Mutating a minibinder against a nuclear transport factor 2 family protein

The target was a nuclear transport factor 2 family protein from Pseudomonadota.

Target sequence: MFPWIRLATTAALATVLFSPAAWSATGGKDAADAAAVVTAFNAAVTGRDLEKATAYFAPGSVQFSLRPAHPGTGGEQSESLTTELRTHWMMVGSVLISATKVYSRKAEILDTRAEGDIATVWTKVTTVTERADKAEKKTDAFVEVYLMVRKDDRWMIGAIVDNRRPNDVGIGKP

Starting binder, 76 residues: NEKVRILRDALYYIWDNYLDSDADNPEERKRTMIEALRRLLEYIDSNPSLFSGEYKDDMDEVKSDIEELLAYLESE

Backbone model:
Amino acid sequence: MFPWIRLATTAALATVLFSPAAWSATGGKDAADAAAVVTAFNAAVTGRDLEKATAYFAPGSVQFSLRPAHPGTGGEQSESLTTELRTHWMMVGSVLISATKVYSRKAEILDTRAEGDIATVWTKVTTVTERADKAEKKTDAFVEVYLMVRKDDRWMIGAIVDNRRPNDVGIGKP
Amino acid sequence: NEKVRILRDALYYIWDNYLDSDADNPEERKRTMIEALRRLLEYIDSNPSLFSGEYKDDMDEVKSDIEELLAYLESE
């Protein structure tokens, strides 16, 4: 076998590895697919389909927030970490569905990077909330970063981090 | 168990946000609170495997608290 034939085999693998367009296209498609999951998650929440929304969460997924999503809970519940993410979003979402005429989450993709089976998706989330019991529309916006994992060719949400402004209401103990 | 704590936090959140918040329509607030409590019960009842095992007693206690609050609000 000629040495250059082994080089050609290596070059075929190296072409995949050397080609920024091929790696970018692989990272580009993977990045686009990861971002599409983030968009679909926020669309499912907006559509009030909590089963669909929470199905995007990987087992063991977590959320870290700079402020608690529900100020007024006391003790350890005022912490910024949530480790039962599916349960959390199902219960919070059930409250939101009941209490609102409108709850929308629109995620503008700011940046996405994928490498192998991990990706980051940086978003600006705009929420619009209209309560069922009050003629008042509230708009909020914040940065939300998703750490994505791919398992069995499915991109899933492994972690969410947001930078909502701190609101120190962690005085109430249960 | 974090699942039980999340459920209790959701219950407290419902209570704190609907009873202490300013509302244009107090009867609509009560109706939405009743609906939220019913959705929590439906989630619990539809997902028994998530709340079974060594935490069943704690879950039964929280479920009873939800049912008691629901009954109170419906009797008003």
């Amino acid at each position: 076998m000629f040495p250059w034939i082994r080089l050609a085999t290596t070059a075929a693998l190296a072409t995949v590895l050397f080609s920024p367009a091929a790696w970018s296209a692989t990272g580009g498609k993977d990045a686009a697919d990861a971002a599409a999951v983030v968009t679909a998650f926020n669309a499912a929440v907006t559509g009030r389909d909590l089963e669909k929304a929470t199905a995007y969460f990987a087992p063991g997924s977590v959320q870290f927030s700079l402020r608690p999503a529900h100020p007024g809970t006391g003790g350890e519940q005022s912490e910024s970490l949530t480790t039962e993410l599916r349960t959390h979003w199902m219960m919070v979402g059930s409250v939101l569905i009941s209490a609102t005429k409108v709850y929308s989450r629109k995620a503008e993709i700011l940046d996405t990077r994928a490498e192998g089976d991990i990706a980051t998706v940086w978003t600006k989330v705009t929420t619009v909330t209209e309560r069922a019991d009050k003629a008042e529309k509230k708009t909020d916006a914040f940065v939300e970063v998703y750490l994505m994992v791919r398992k069995d060719d499915r991109w899933m949400i492994g972690a969410i981090v947001d930078n909502r402004r701190p609101n120190d209401v962690g005085i109430g103990k249960p | 168990n974090e699942k039980v704590r999340i459920l209790r936090d959701a219950l407290y959140y419902i209570w704190d946000n609907y009873l202490d918040s300013d509302a244009d329509n107090p009867e609509e607030r009560k109706r939405t609170m009743i609906e939220a409590l019913r959705r929590l019960l439906e989630y619990i009842d539809s997902n028994p495997s998530l709340f079974s095992g060594e935490y069943k007693d704690d879950m039964d206690e929280v479920k009873s608290d939800i049912e008691e609050l629901l009954a109170y609000l419906e009797s008003e």

Every structure and every effect on binding described here was a computer prediction, not a measurement.

1. The first step was I14V+R29M. Ile14, on the binder's first helix, lay against target Val95, and Arg29, on its second helix, against target Asp133. The pair scored below the starting design and was dropped. The mutant could not be placed on the target with confidence. A smaller hydrophobic side chain or the loss of a positive charge beside Asp133 could each have been responsible.

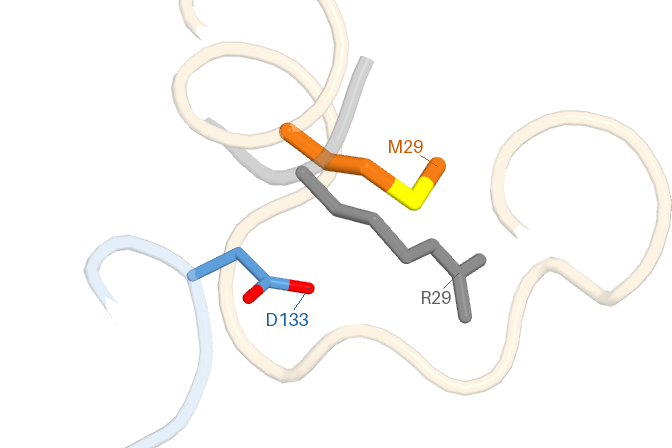
R29M beside target Asp133, with the old side chain in gray, the new one in orange and target residues in blue. These views use one predicted model apiece and draw its polar contacts as dashes; only those that persist from model to model count as bonds in the text.

2. Next came R5F, at a first-helix arginine with no consistent target contact. This design was predicted to bind worse than the start, and its position on the target was uncertain. The contacts offered no explanation, although an exposed aromatic ring is generally a poor substitute for a charged side chain.

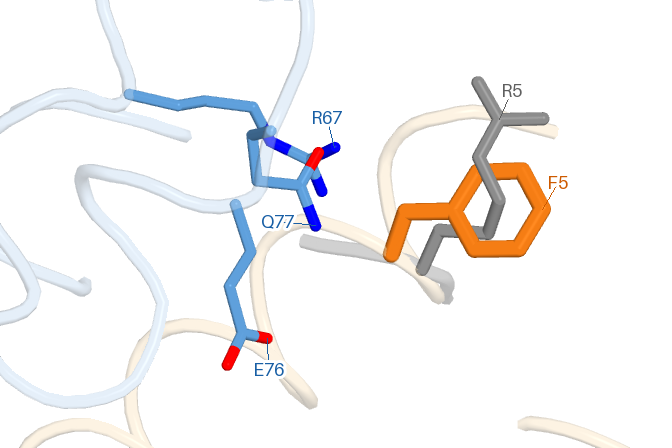
R5F with target Arg67, Glu76 and Gln77.

3. I44L changed a second-helix residue that had no regular partner on the target. It scored about level with the starting design, which stayed the current lead. Leu44 just grazed target Met91, while binder Asp9 lost touch with target Thr73. Such a conservative exchange at the margin probably mattered little.

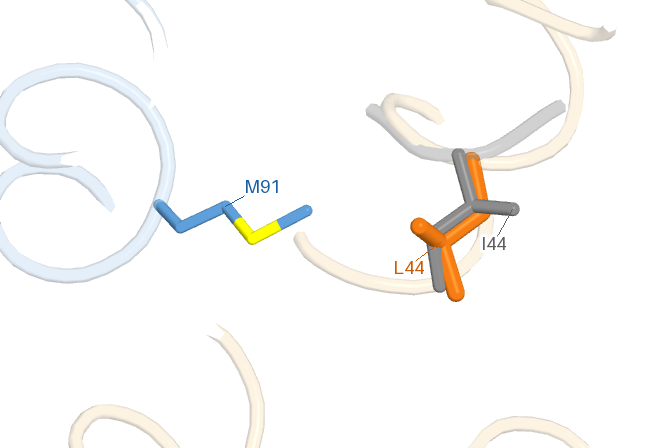
I44L near target Met91.

4. L7F put a ring in place of a first-helix leucine that rested on target Met91. Predicted binding was essentially unchanged, and the mutation was not kept. Phe7 held on to Met91 and also reached target Thr87, so there seemed to be room for a larger hydrophobic group but no reward for it.

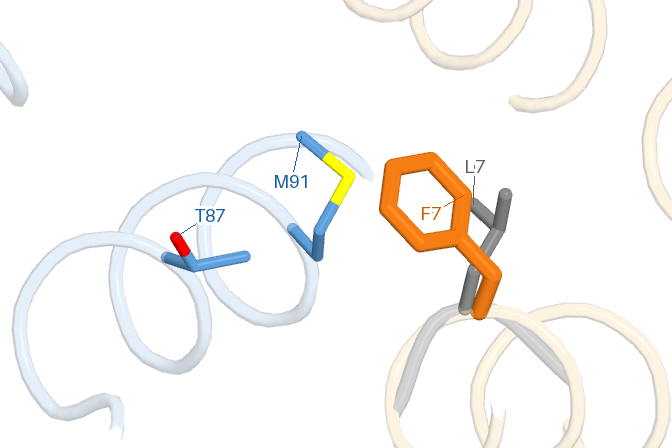
L7F with target Thr87 and Met91.

5. L7V+D24G shortened that same leucine and removed a side chain from the binder's first loop. There, Asp24 made a backbone-to-backbone hydrogen bond with target Asp133, leaned on Lys134 and hydrogen-bonded to the backbone of Ala135. The result scored far below the current lead, with no reliable bound arrangement. Less cover for Met91, a more flexible loop, or both may have been the cause.

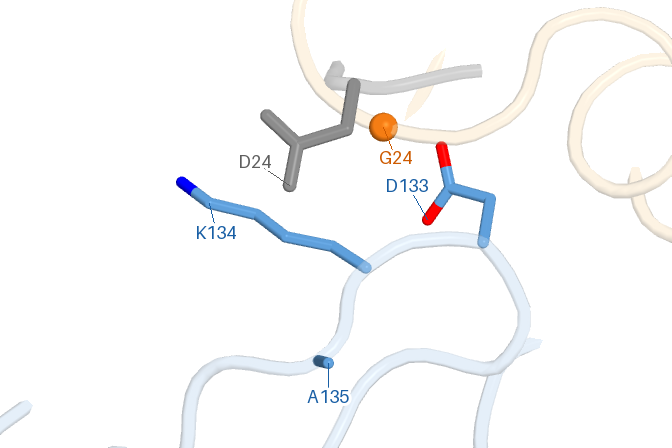
D24G with target Asp133, Lys134 and Ala135.

6. N17I replaced a polar first-helix residue that made no lasting contact with the target. The design was predicted to bind far better and became the current lead. Ile17 itself only brushed target Val95, Ala99 and Arg131. Around it, binder Tyr13 gained target Val92 and Leu96, and binder Asp20 formed a salt bridge with Lys134, though Ala23 left Asp133. A hydrophobic residue at the rim of this greasy patch may have helped seat the whole helix.

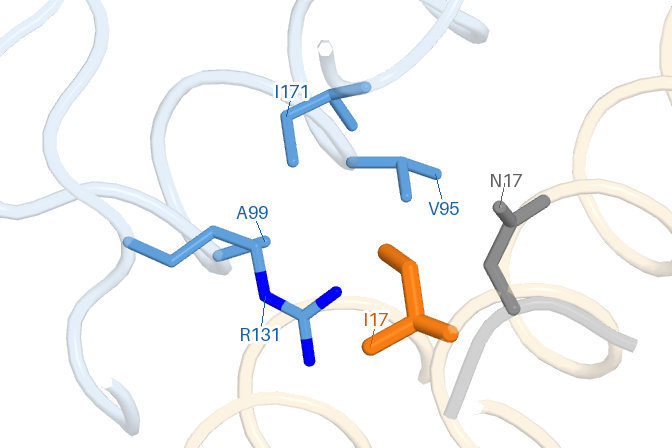
N17I with target Val95, Ala99, Arg131 and Ile171.

7. A36S added a hydroxyl to a second-helix alanine that sat against target Val95. It scored far below the current lead. Ser36 still met Val95, and binder Tyr43 picked up Thr87, but the binder's Glu2, Tyr13 and Arg39 lost their packing with Thr83, Val92 and Ile97, respectively. The likely trouble was a polar group pressed into a nonpolar spot.

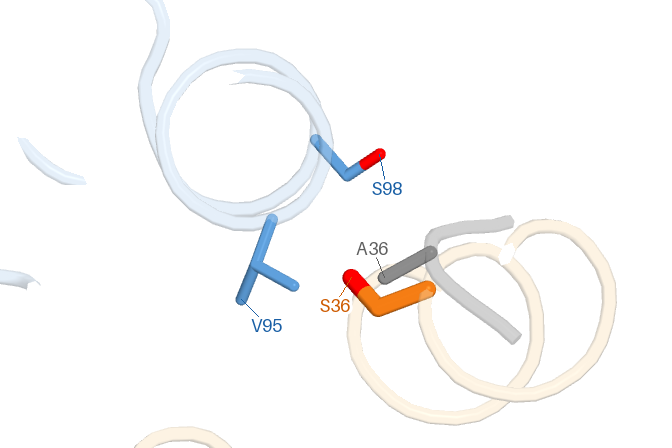
A36S with target Val95 and Ser98.

8. With E28W, the step moved to a second-helix glutamate lying against Ala132 and Asp133 in a target loop. Predicted binding was far worse, and no dependable placement emerged. The bulky ring may have fitted poorly, or the missing negative charge may have mattered.

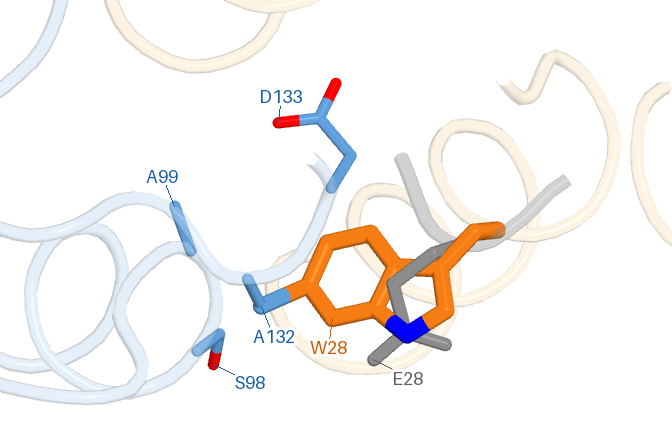
E28W with target Ser98, Ala99, Ala132 and Asp133.

9. I6M altered a first-helix isoleucine nestled among target Glu84, Thr87, His88 and Met91. The mutant fell far below the current lead. Met6 retained the other neighbors but let go of Met91. Binder Glu2 and Lys3 stopped packing against Glu84, and Tyr13 lost Val92. A branched, fairly rigid side chain apparently filled this site in a way that flexible methionine could not.

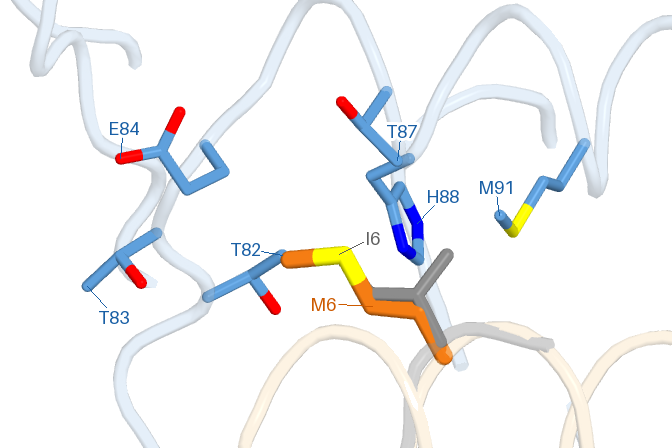
I6M with target Glu84, Thr87, His88 and Met91.

10. Y13F removed the hydroxyl from a first-helix tyrosine that touched target Val92, Val95, Leu96 and Ile171 and hydrogen-bonded to the Ile171 backbone. It scored about the same as the current lead and was not adopted. Phe13 stayed on the valines and Leu96, trading Ile171 for His70. Binder Asp9 gained His70 and Ala10 gained Val92, while Phe51 lost Met91. The ring seemed to matter more than the hydrogen bond.

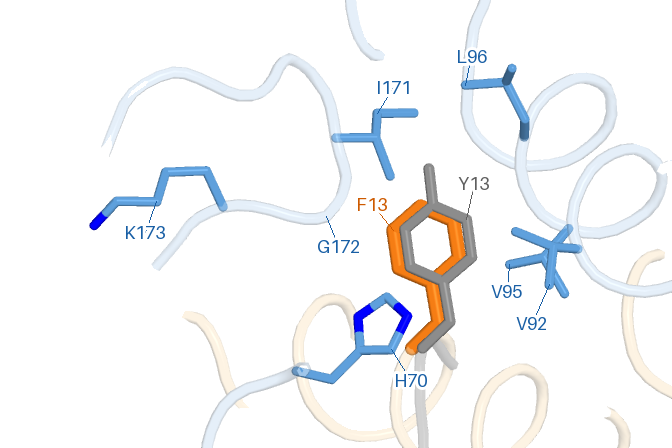
Y13F with target His70, Val92, Val95, Leu96 and Ile171.

11. E2I+F51I changed two distant binder positions. Glu2, at the start of the first helix, hydrogen-bonded to the side chain and backbone of target Thr83 and lay against Thr83 and Glu84. Phe51, in a loop, touched target Met91. Predicted binding hardly moved, so the current lead stood. Ile2 kept only Glu84, Ile51 had no consistent partner, and binder Ile6 lost Glu84. The lost contacts looked dispensable, unless the two mutations offset each other.

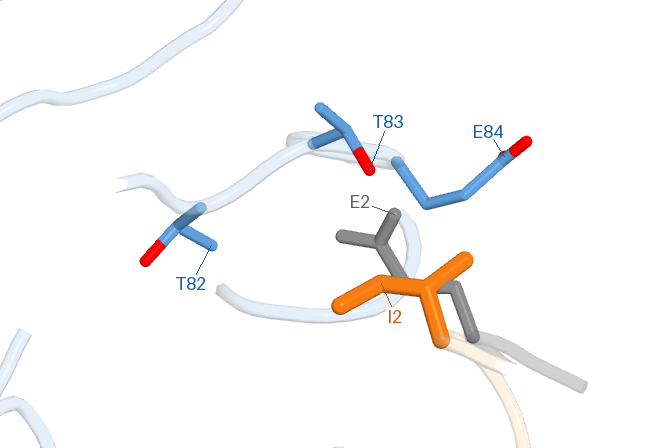
E2I with target Thr82, Thr83 and Glu84.

12. In N25D+L69F, the binder's loop residue Asn25 shared a backbone hydrogen bond with target Asp133, while Leu69, on the third helix, had no steady contact. The pair scored above the current lead and took its place. Asp25 kept the same bond, and Phe69 stayed off the target, so the contacts did not explain the gain. Extra negative charge near target Lys134 or better packing within the binder were both possible, and neither mutation was tested alone.

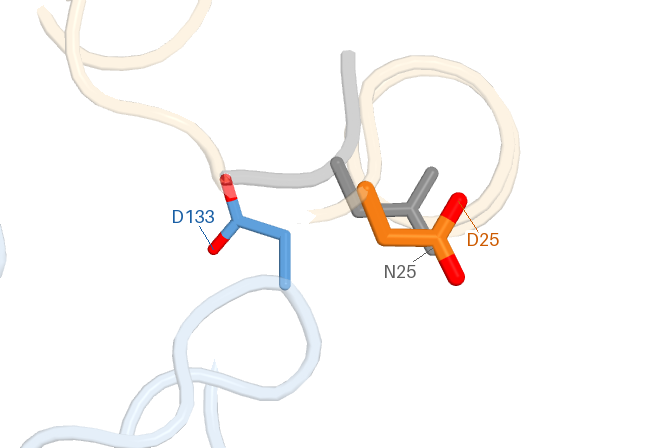
N25D beside target Asp133.

13. A10I enlarged a first-helix alanine facing target Met91 and Val92. The design was predicted to bind far worse than the current lead. Ile10 added Val95, and binder Tyr43 reached Thr87, but Ile6 lost Thr87 and Tyr13 lost Val92. The larger side chain probably acted as a wedge, gaining contact for itself at its neighbors' expense.

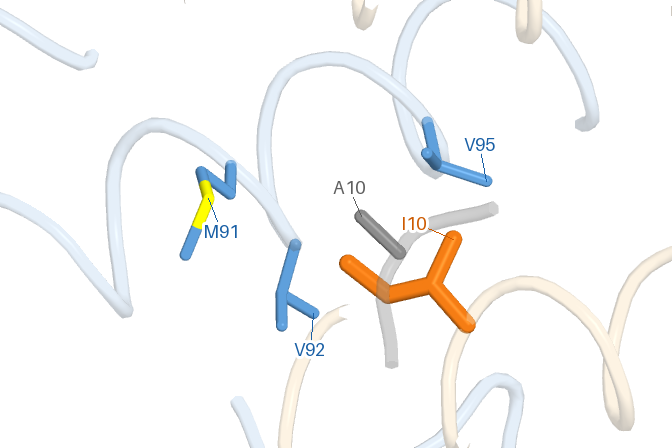
A10I with target Met91, Val92 and Val95.

14. I14L+D24K returned to binder Ile14, on target Val95, and binder Asp24, along target Asp133, Lys134 and Ala135. Together they scored far below the current lead. Leu14 still touched Val95, but Lys24 kept only the backbone bond to Asp133, and binder Arg39 lost Ile97. A positive charge beside Lys134 was a plausible cause, though the altered shape at position 14 could also have contributed.

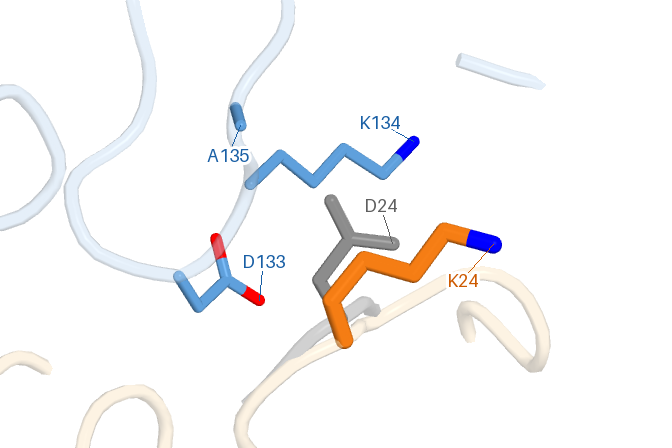
D24K with target Asp133, Lys134 and Ala135.

15. E2G stripped the side chain from binder Glu2, which in the current lead hydrogen-bonded to the backbone of target Thr83 and rested on Glu84. The prediction was for worse binding. Gly2 lost the bond and scarcely reached Glu84. Since isoleucine had been tolerated here alongside F51I, the cost probably came from lost packing or a looser helix end rather than from the hydrogen bond alone.

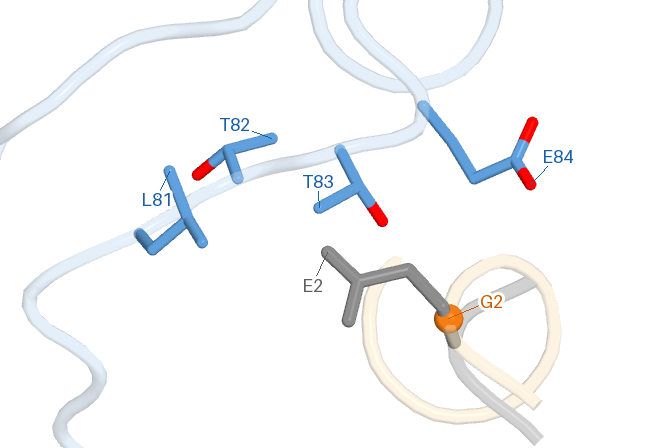
E2G with target Leu81, Thr82, Thr83 and Glu84.

16. E28Q neutralized the binder glutamate next to target Ala132 and Asp133 while preserving its size. It scored far below the current lead. Gln28 kept both neighbors, and binder Asp22 gained a salt bridge to Lys134, but Thr32 lost Ser98 and Arg39 lost Ile97. With tryptophan also scoring poorly, the charge itself seemed important, although Glu28 showed no salt bridge to the target that would explain why.

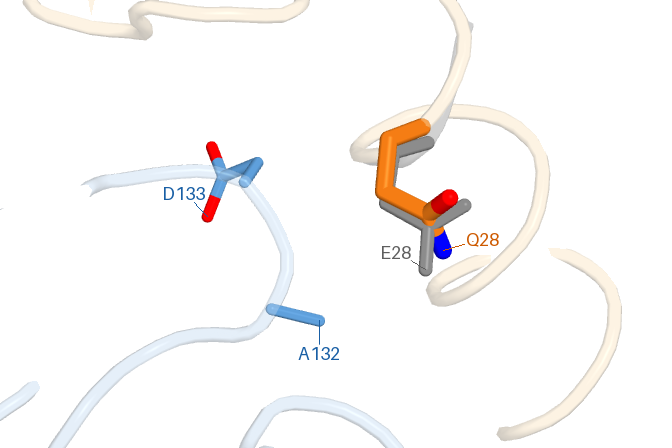
E28Q with target Ala132 and Asp133.

17. L50F enlarged a binder loop leucine that only skimmed target Thr87. This design was predicted to bind better and became the current lead. Phe50 settled against target Met91, probably extending the hydrophobic cover that binder Ile6, Leu7, Ala10, Leu40 and Tyr43 gave that methionine.

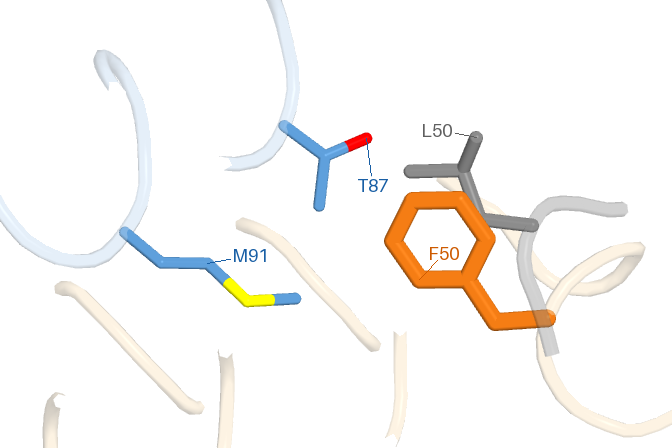
L50F with target Thr87 and Met91.

The best design overall carried N17I+N25D+L50F+L69F. It scored far above the start, and its interface was modelled with confidence.

Final sequence: NEKVRILRDALYYIWDIYLDSDADDPEERKRTMIEALRRLLEYIDSNPSFFSGEYKDDMDEVKSDIEEFLAYLESE

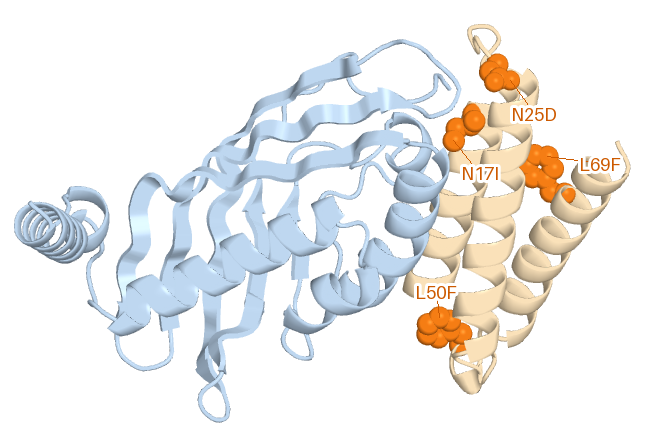
The final complex, with the target in pale blue, the binder in pale orange and the side chains that differ from the start as orange spheres.

So what did this target want? Above all, the predictions favored a close hydrophobic fit along its helix, centered on Met91, Val92 and Val95. On the binder, that meant branched isoleucine at position 6, leucine or phenylalanine at 7, an aromatic ring at 13 and small alanines at 10 and 36. Isoleucine remained the choice at 14, though its replacements were only tested in pairs. The gains traceable to single mutations came at the edges of this patch, from Ile17 and Phe50.

At the target loop from Arg131 to Ala135, the predictions favored an acidic binder surface with backbone hydrogen bonds to Asp133. In the final model, binder Asp20 formed salt bridges with Arg131 and Lys134, while Asp24, Asp25 and Glu28 lined the loop. The evidence was strongest for Glu28, since positions 24 and 25 never changed alone.

The things to avoid, by these predictions, were extra bulk at binder position 10, a hydroxyl at 36, methionine at 6, loss of the acid at 28, glycine at 2 and phenylalanine at 5. An added contact was no guarantee of better predicted binding, particularly when neighboring residues lost theirs.